# Reshaping a minibinder against a DUF3820 protein

The starting design is a helical, 69-residue minibinder that sits against a mostly helical surface of its target, a DUF3820 family protein from Verrucomicrobiota.

Target sequence: MTDIEREDFRNLLGEIGKMRMPFGKYGPAGVPPRGMPIYDLPPEYLSWFKQRGFPKGRLGELLAVVCEIKDVGMDMVFDPLREANGGRVTYRVKRPRERNFPDSGE

Starting design: GRSREAARYALLAHAYRYAKEEGRPDRREFRRAERELERYASDPENRRLVRKFMKFSIRGLLRFLRRLR

Folding the sequences together gives this model.
Amino acid sequence: MTDIEREDFRNLLGEIGKMRMPFGKYGPAGVPPRGMPIYDLPPEYLSWFKQRGFPKGRLGELLAVVCEIKDVGMDMVFDPLREANGGRVTYRVKRPRERNFPDSGE
Amino acid sequence: GRSREAARYALLAHAYRYAKEEGRPDRREFRRAERELERYASDPENRRLVRKFMKFSIRGLLRFLRRLR
């Protein structure tokens, strides 16, 4: 990846990182006080916009980008944005995968 | 078609390269992406098409993919 390509991608991610959903289920009323960061929107919610059309303007452009990046399986490119914002909004509990053992007693 | 498929793999390759240069090697998705890219590019024609789409700017590639929904 050239320095120009890397900078362009970083700038695109920077715009995504500043955008929160301004309306609907994941807007300020549903996710107070400022709405859900668009990089954390559920894939099925983005798929709904893809089927019906994204909003006009920059919001719709960035939603479409987020949707395509998630669709190719590369959601982790948003992780630096999540780390800067205190982690994934929907993250609640880490559950290590422990072996199921007879000695657990439960 | 084949062109849309190759364009999607080019997007995957861009995102993979970016993630690799940002030092994120331990994610399951990162390793999966690497395997998928290697498998797809093992075919010379697929490799040629992906390289063609890798010459698009990232924004141009994304615009192309939106058009071919």

Every structure and binding verdict here is a computed prediction, untested by experiment.

The binder's first helix runs across the site, with R8 near target E68 and V72, and Y18 against target F9 and L13. Helix 2 rests on target M74 and M76, while helix 4 reaches target F9, V65 and E68. Each mutant is made from the best design so far and compared with it.

## 1. E21→A

Q: Binder E21, in helix 1, forms a salt bridge with target R6. Is E21→A predicted to be better, worse or a tie?

A: Better, by a large margin. A21 lies against target R6 and makes a backbone hydrogen bond to it, while binder E22 picks up the salt bridge. The smaller side chain may let the helix settle closer, with its neighbor supplying the charge. The mutation is kept.

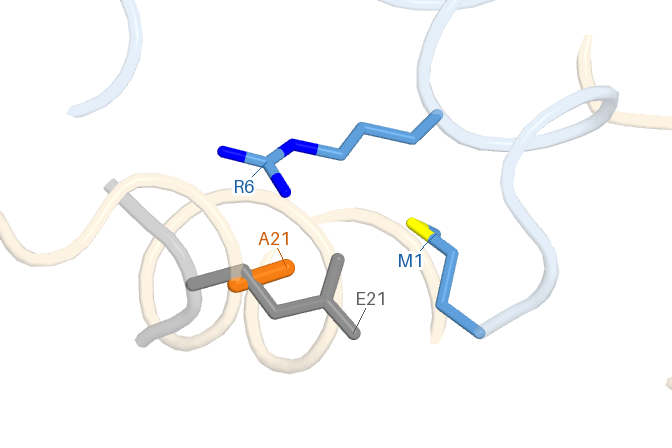
E21→A near target M1 and R6, with the old side chain gray, the new one orange and target residues blue. Throughout, dashed lines are the polar contacts of just the one model drawn; the discussion ignores those that don't recur across predictions.

## 2. L62→F

Q: Binder L62, in helix 4, touches target V65. True or false: L62→F weakens predicted binding.

A: False; predicted binding improves. F62 reaches target L12, V65, E68 and I69, suggesting that the ring fills this largely hydrophobic patch more fully than leucine. It is carried forward with A21.

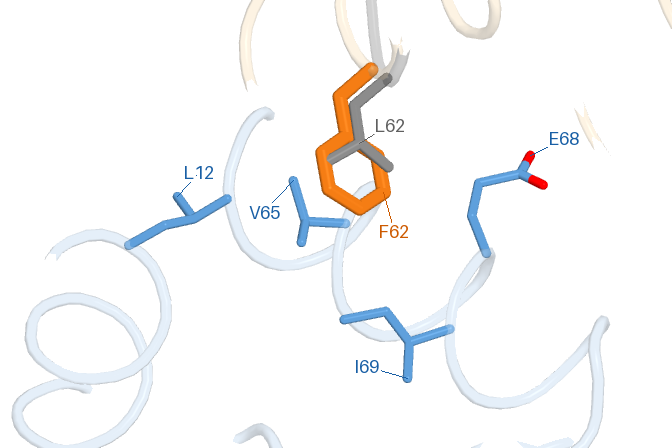
L62→F among target L12, V65, E68 and I69.

## 3. A33→P/F62→L

Q: Binder A33, in helix 2, grazes target M74, and F62 covers target L12, V65, E68 and I69. Does A33→P/F62→L make the modelled association less stable?

A: Yes, much less. P33 contacts target M74, but L62 retains only V65. Giving up the ring undoes the previous gain, and proline, which lacks the backbone NH used in helical hydrogen bonds, probably adds strain. Neither mutation is kept.

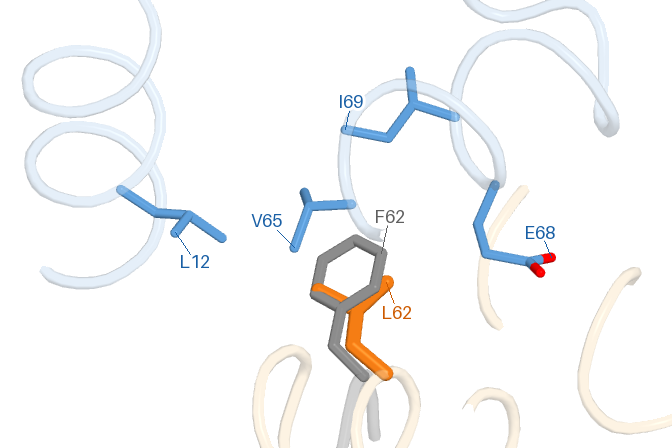
F62→L beside target L12, V65, E68 and I69.

## 4. L12→D

Q: The binder's own L12, in helix 1, rests on target V72 and M74. Better, worse or tie for L12→D?

A: Far worse in the prediction, which cannot place the binder reliably. There are no new contacts to interpret, but pressing a charged carboxylate against two hydrophobic side chains is likely costly. Leucine stays.

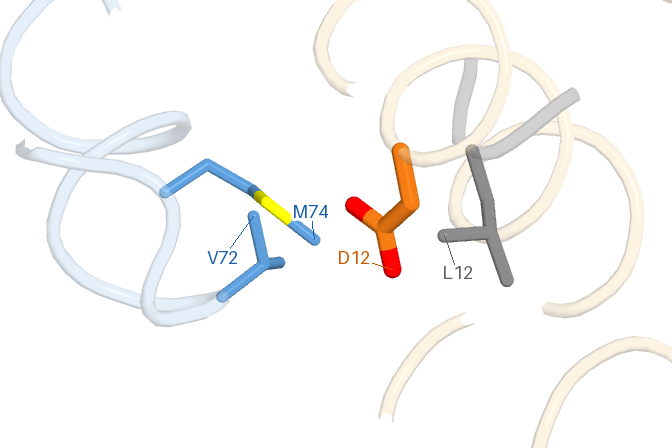
L12→D with target V72 and M74.

## 5. R8→L

Q: Binder R8, in helix 1, leans on target V72. True or false: with R8→L, the binder is expected to hold the target less well.

A: True, far less well, and no dependable binding position emerges. Leucine could offer hydrophobic contact, but in the starting model arginine also bonds to target E68 and the backbone of D71. That polar reach may be what is missing, and R8 is retained.

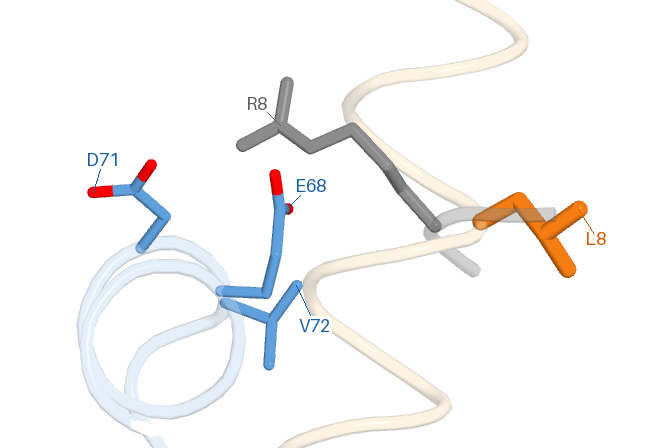
R8→L laid onto the earlier design's pose, with target E68, D71 and V72.

## 6. R66→L

Q: Binder R66, in helix 4, lies against target E61. Does R66→L destabilize the association?

A: No, predicted stability is about the same. L66 meets target A64, V65 and E68, while binder R27 loses its salt bridge to target D79 and binder F30 leaves target M74. The gains and losses may cancel. The mutation is not adopted.

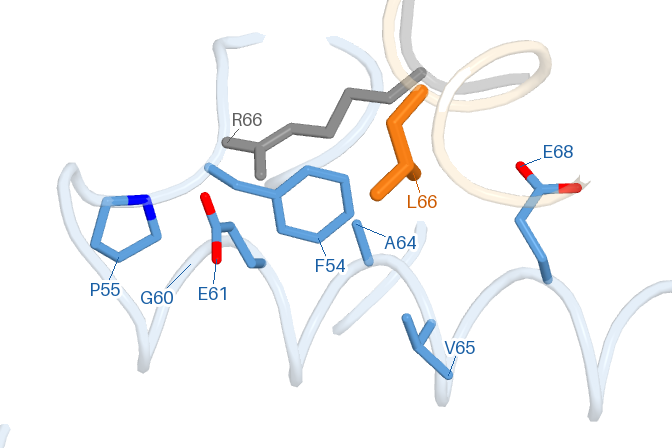
R66→L with nearby target residues, including E61, A64, V65 and E68.

## 7. R27→M

Q: Binder R27, in the loop after helix 1, pairs its charge with target D79. Which label fits R27→M: better, worse or tie?

A: Worse, by prediction. M27 finds no lasting partner on the target, and binder R59 loses touch with target L12. A neutral side chain cannot replace the attraction to aspartate, which plausibly explains the decline. Arginine stays.

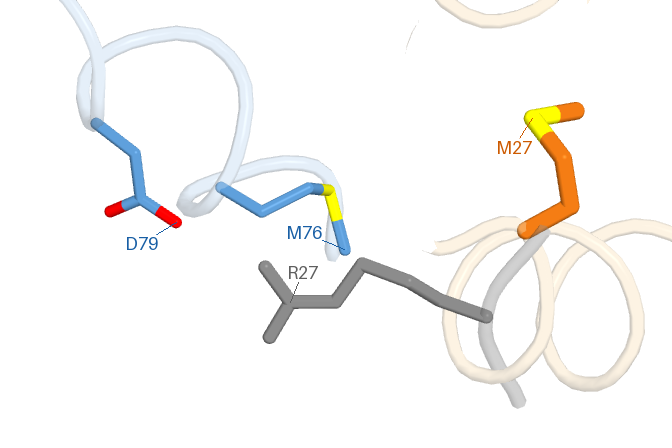
R27→M near target M76 and D79.

## 8. I58→V

Q: Binder I58, in helix 4, contacts target D8 and F9. True or false: I58→V falls short of the best design so far.

A: True, computed binding is weaker. V58 keeps target F9 but no longer reaches D8. Elsewhere, binder R32 gains target G73 and binder F30 loses target M74. Valine is one carbon smaller and probably packs less snugly, so isoleucine remains.

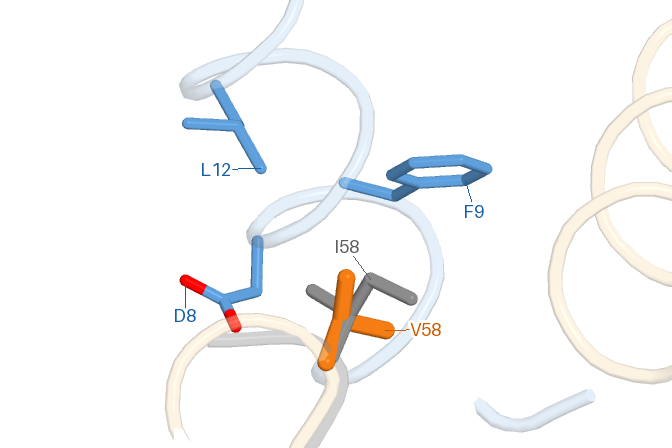
I58→V beside target D8, F9 and L12.

## 9. A15→G/F62→Y

Q: Binder A15, in helix 1, touches target F9 and M74, while F62 sits among target L12, V65, E68 and I69. Is the modelled complex less stable with A15→G/F62→Y?

A: Yes, far less, and the binder's placement becomes uncertain. Glycine removes a methyl group and tends to loosen helices, while tyrosine brings a hydroxyl to a mostly nonpolar patch. Either or both could be responsible, and both are dropped.

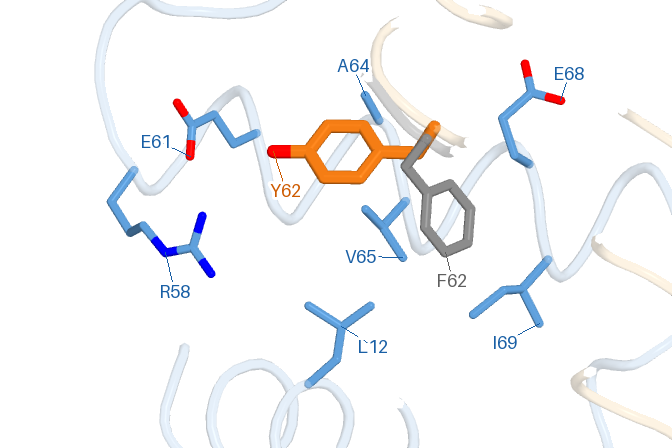
F62→Y with surrounding target residues, including L12, V65, E68 and I69.

## 10. H14→F/A15→L

Q: In helix 1, binder H14 only brushes target M1 and F9, and A15 contacts target F9 and M74. Is H14→F/A15→L better, worse or a tie?

A: Better, the prediction says. F14 settles against target M1 and F9, and L15 adds target I69 to alanine's contacts. Binder F62 now reaches target F9 too, although binder R59 loses its salt bridge with target E15. The larger side chains seem to join up a hydrophobic core, though neither can be credited alone. This becomes the best design so far.

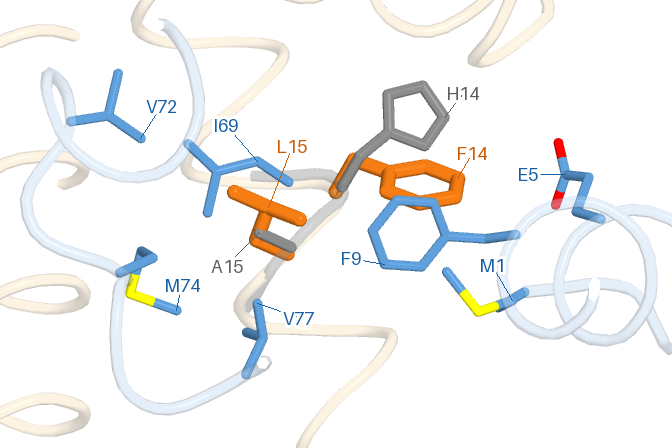
H14→F/A15→L with target residues including M1, F9, I69 and M74.

## 11. L12→K

Q: Binder L12 now rests on target M74. True or false: L12→K lowers the expected affinity.

A: True. K12 touches target V72 and M74, but binder R32 loses its hydrogen bonds to the backbone of target V72 and G73. Lysine's carbon chain may partly imitate leucine, which would explain a milder setback than with aspartate. Neither charge appears welcome here, so leucine is retained.

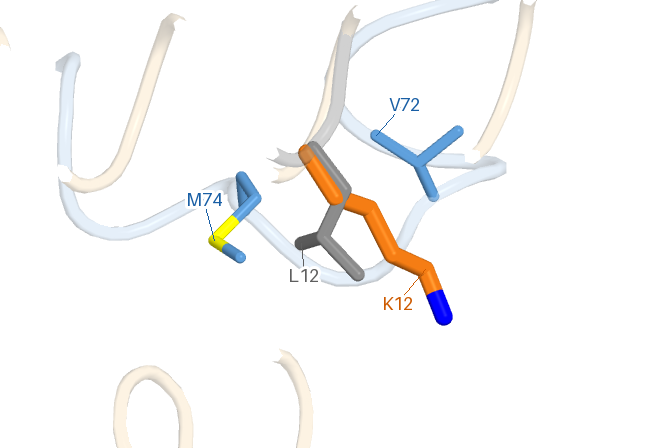
L12→K against target V72 and M74.

## 12. R8→H

Q: Binder R8 now forms a salt bridge with target E68, hydrogen bonds to the backbone of D71 and touches V72, despite the target's positive K50 nearby. Does R8→H make the association less stable?

A: Yes, predicted stability falls sharply. H8 only skims target V72 and the binder shifts, separating A21 from target R6 and E29 from target M76. Histidine, like leucine, lacks arginine's length and reliable positive charge, suggesting that R8 anchors the arrangement. The mutant is discarded.

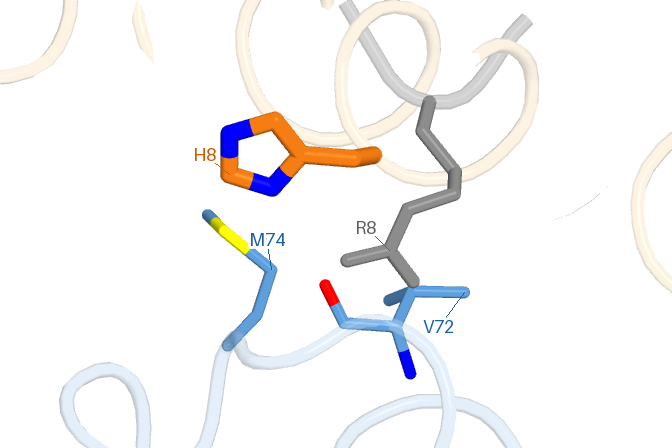
R8→H with target V72 and M74, the old binder laid onto the new pose.

## 13. R66→E

Q: Binder R66 still contacts target E61. How does the charge reversal R66→E rate: better, worse or tie?

A: A predicted tie. E66 touches target A64 instead. With leucine also making little difference, this position seems to need no particular charge. The best design so far is unchanged.

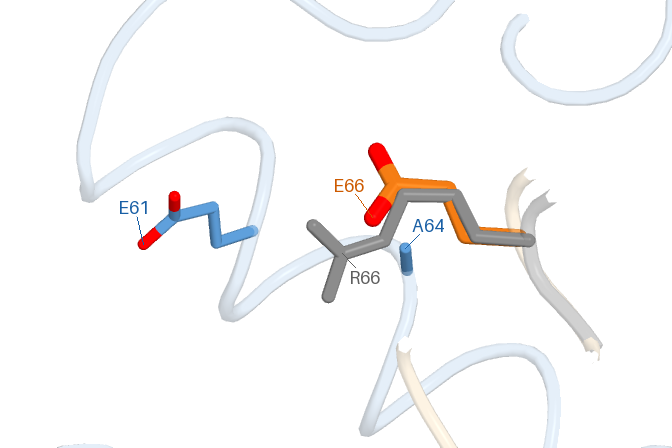
R66→E near target E61 and A64.

## 14. R2→M

Q: Binder R2, at the start of helix 1, has no consistent contact with the target. True or false: R2→M weakens binding.

A: False; it is predicted to bind about as well. M2 also stays out of the interface, which is probably why its chemistry matters little. The mutation is not carried forward.

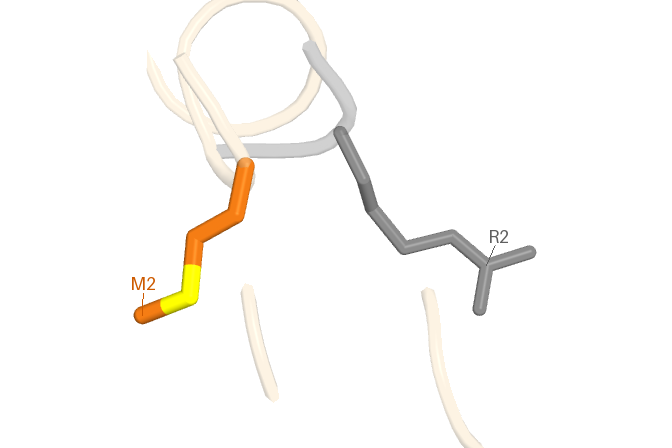
R2→M, the old binder laid onto the new pose, with no target residue close enough to draw.

## 15. P25→M/S42→A

Q: Neither binder P25, in a loop, nor S42, in helix 2, regularly touches the target. Does P25→M/S42→A loosen the complex?

A: No, computed stability is about the same. Neither new side chain engages the target. Salt bridges appear from binder R24 to target E83 and from binder R59 to target E15, but these extra contacts bring no clear benefit. Both mutations are left out.

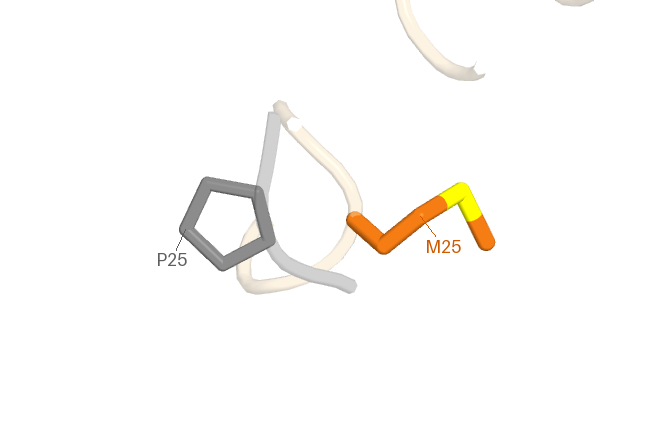
P25→M, with no target residue within drawing distance.

## 16. R32→Y/A33→L

Q: In helix 2, binder R32 lies against target G73 and hydrogen bonds to the backbone of V72 and G73, while binder A33 just reaches target M74. Better, worse or tie for R32→Y/A33→L?

A: Worse, as modelled. L33 sits against target M74, but Y32 makes no sustained contact. The lost hydrogen bonds may outweigh the added packing, although the two mutations are not tested separately. Neither is kept.

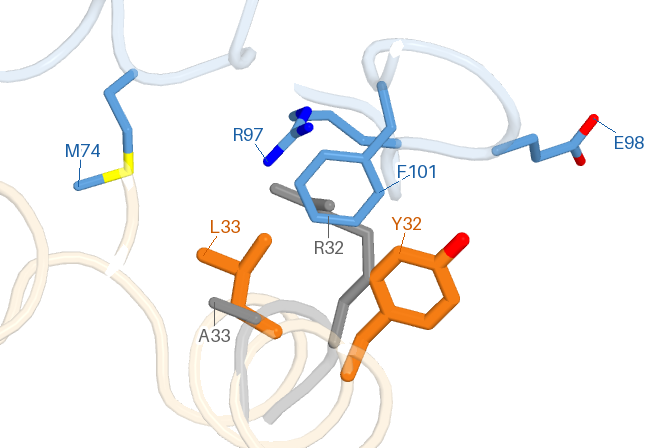
R32→Y/A33→L with target M74, R97, E98 and F101, the old binder laid onto the new pose.

## What this target wants from a binder

The best design overall is mutant 10, carrying H14→F/A15→L/E21→A/L62→F. It is predicted to bind far better than the start, with a confidently modelled interface.

Final design: GRSREAARYALLAFLYRYAKAEGRPDRREFRRAERELERYASDPENRRLVRKFMKFSIRGLFRFLRRLR

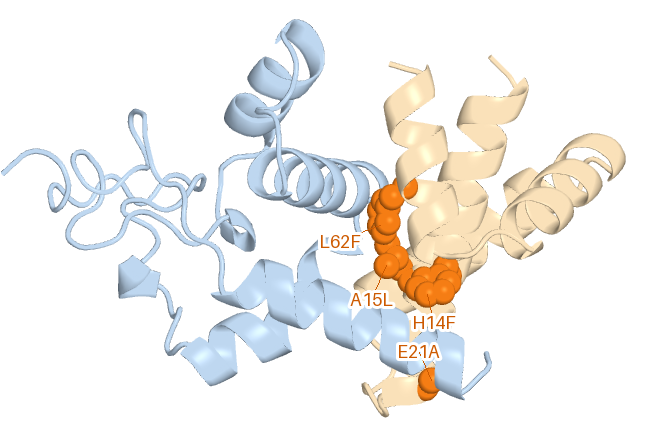
The final complex, with the target pale blue, the binder pale orange and side chains that differ from the start as orange spheres.

The predictions favor a well-filled hydrophobic center over target F9, V65, I69 and M74. On the binder, that means phenylalanine at 62, the F14 and L15 pair, isoleucine at 58 and leucine at 12.

Around that center, they favor long polar side chains with specific partners. Binder R8 reaches target E68 and the D71 backbone, binder R27 can pair with target D79 (though not in the final model), and binder R32 probably helps through the backbone of target V72 and G73. Position 21 does better with a small alanine, leaving binder E22 to pair with target R6 and R10.

The predictions argue against a charge at binder position 12, smaller side chains at 58 or 62, and giving up arginine at 8 or 27. Proline at 33, glycine at 15 and tyrosine at 62 are suspect, though each appears only in a double mutant. Positions 2, 25, 42 and 66 tolerate the mutations tried, with no predicted gain in binding.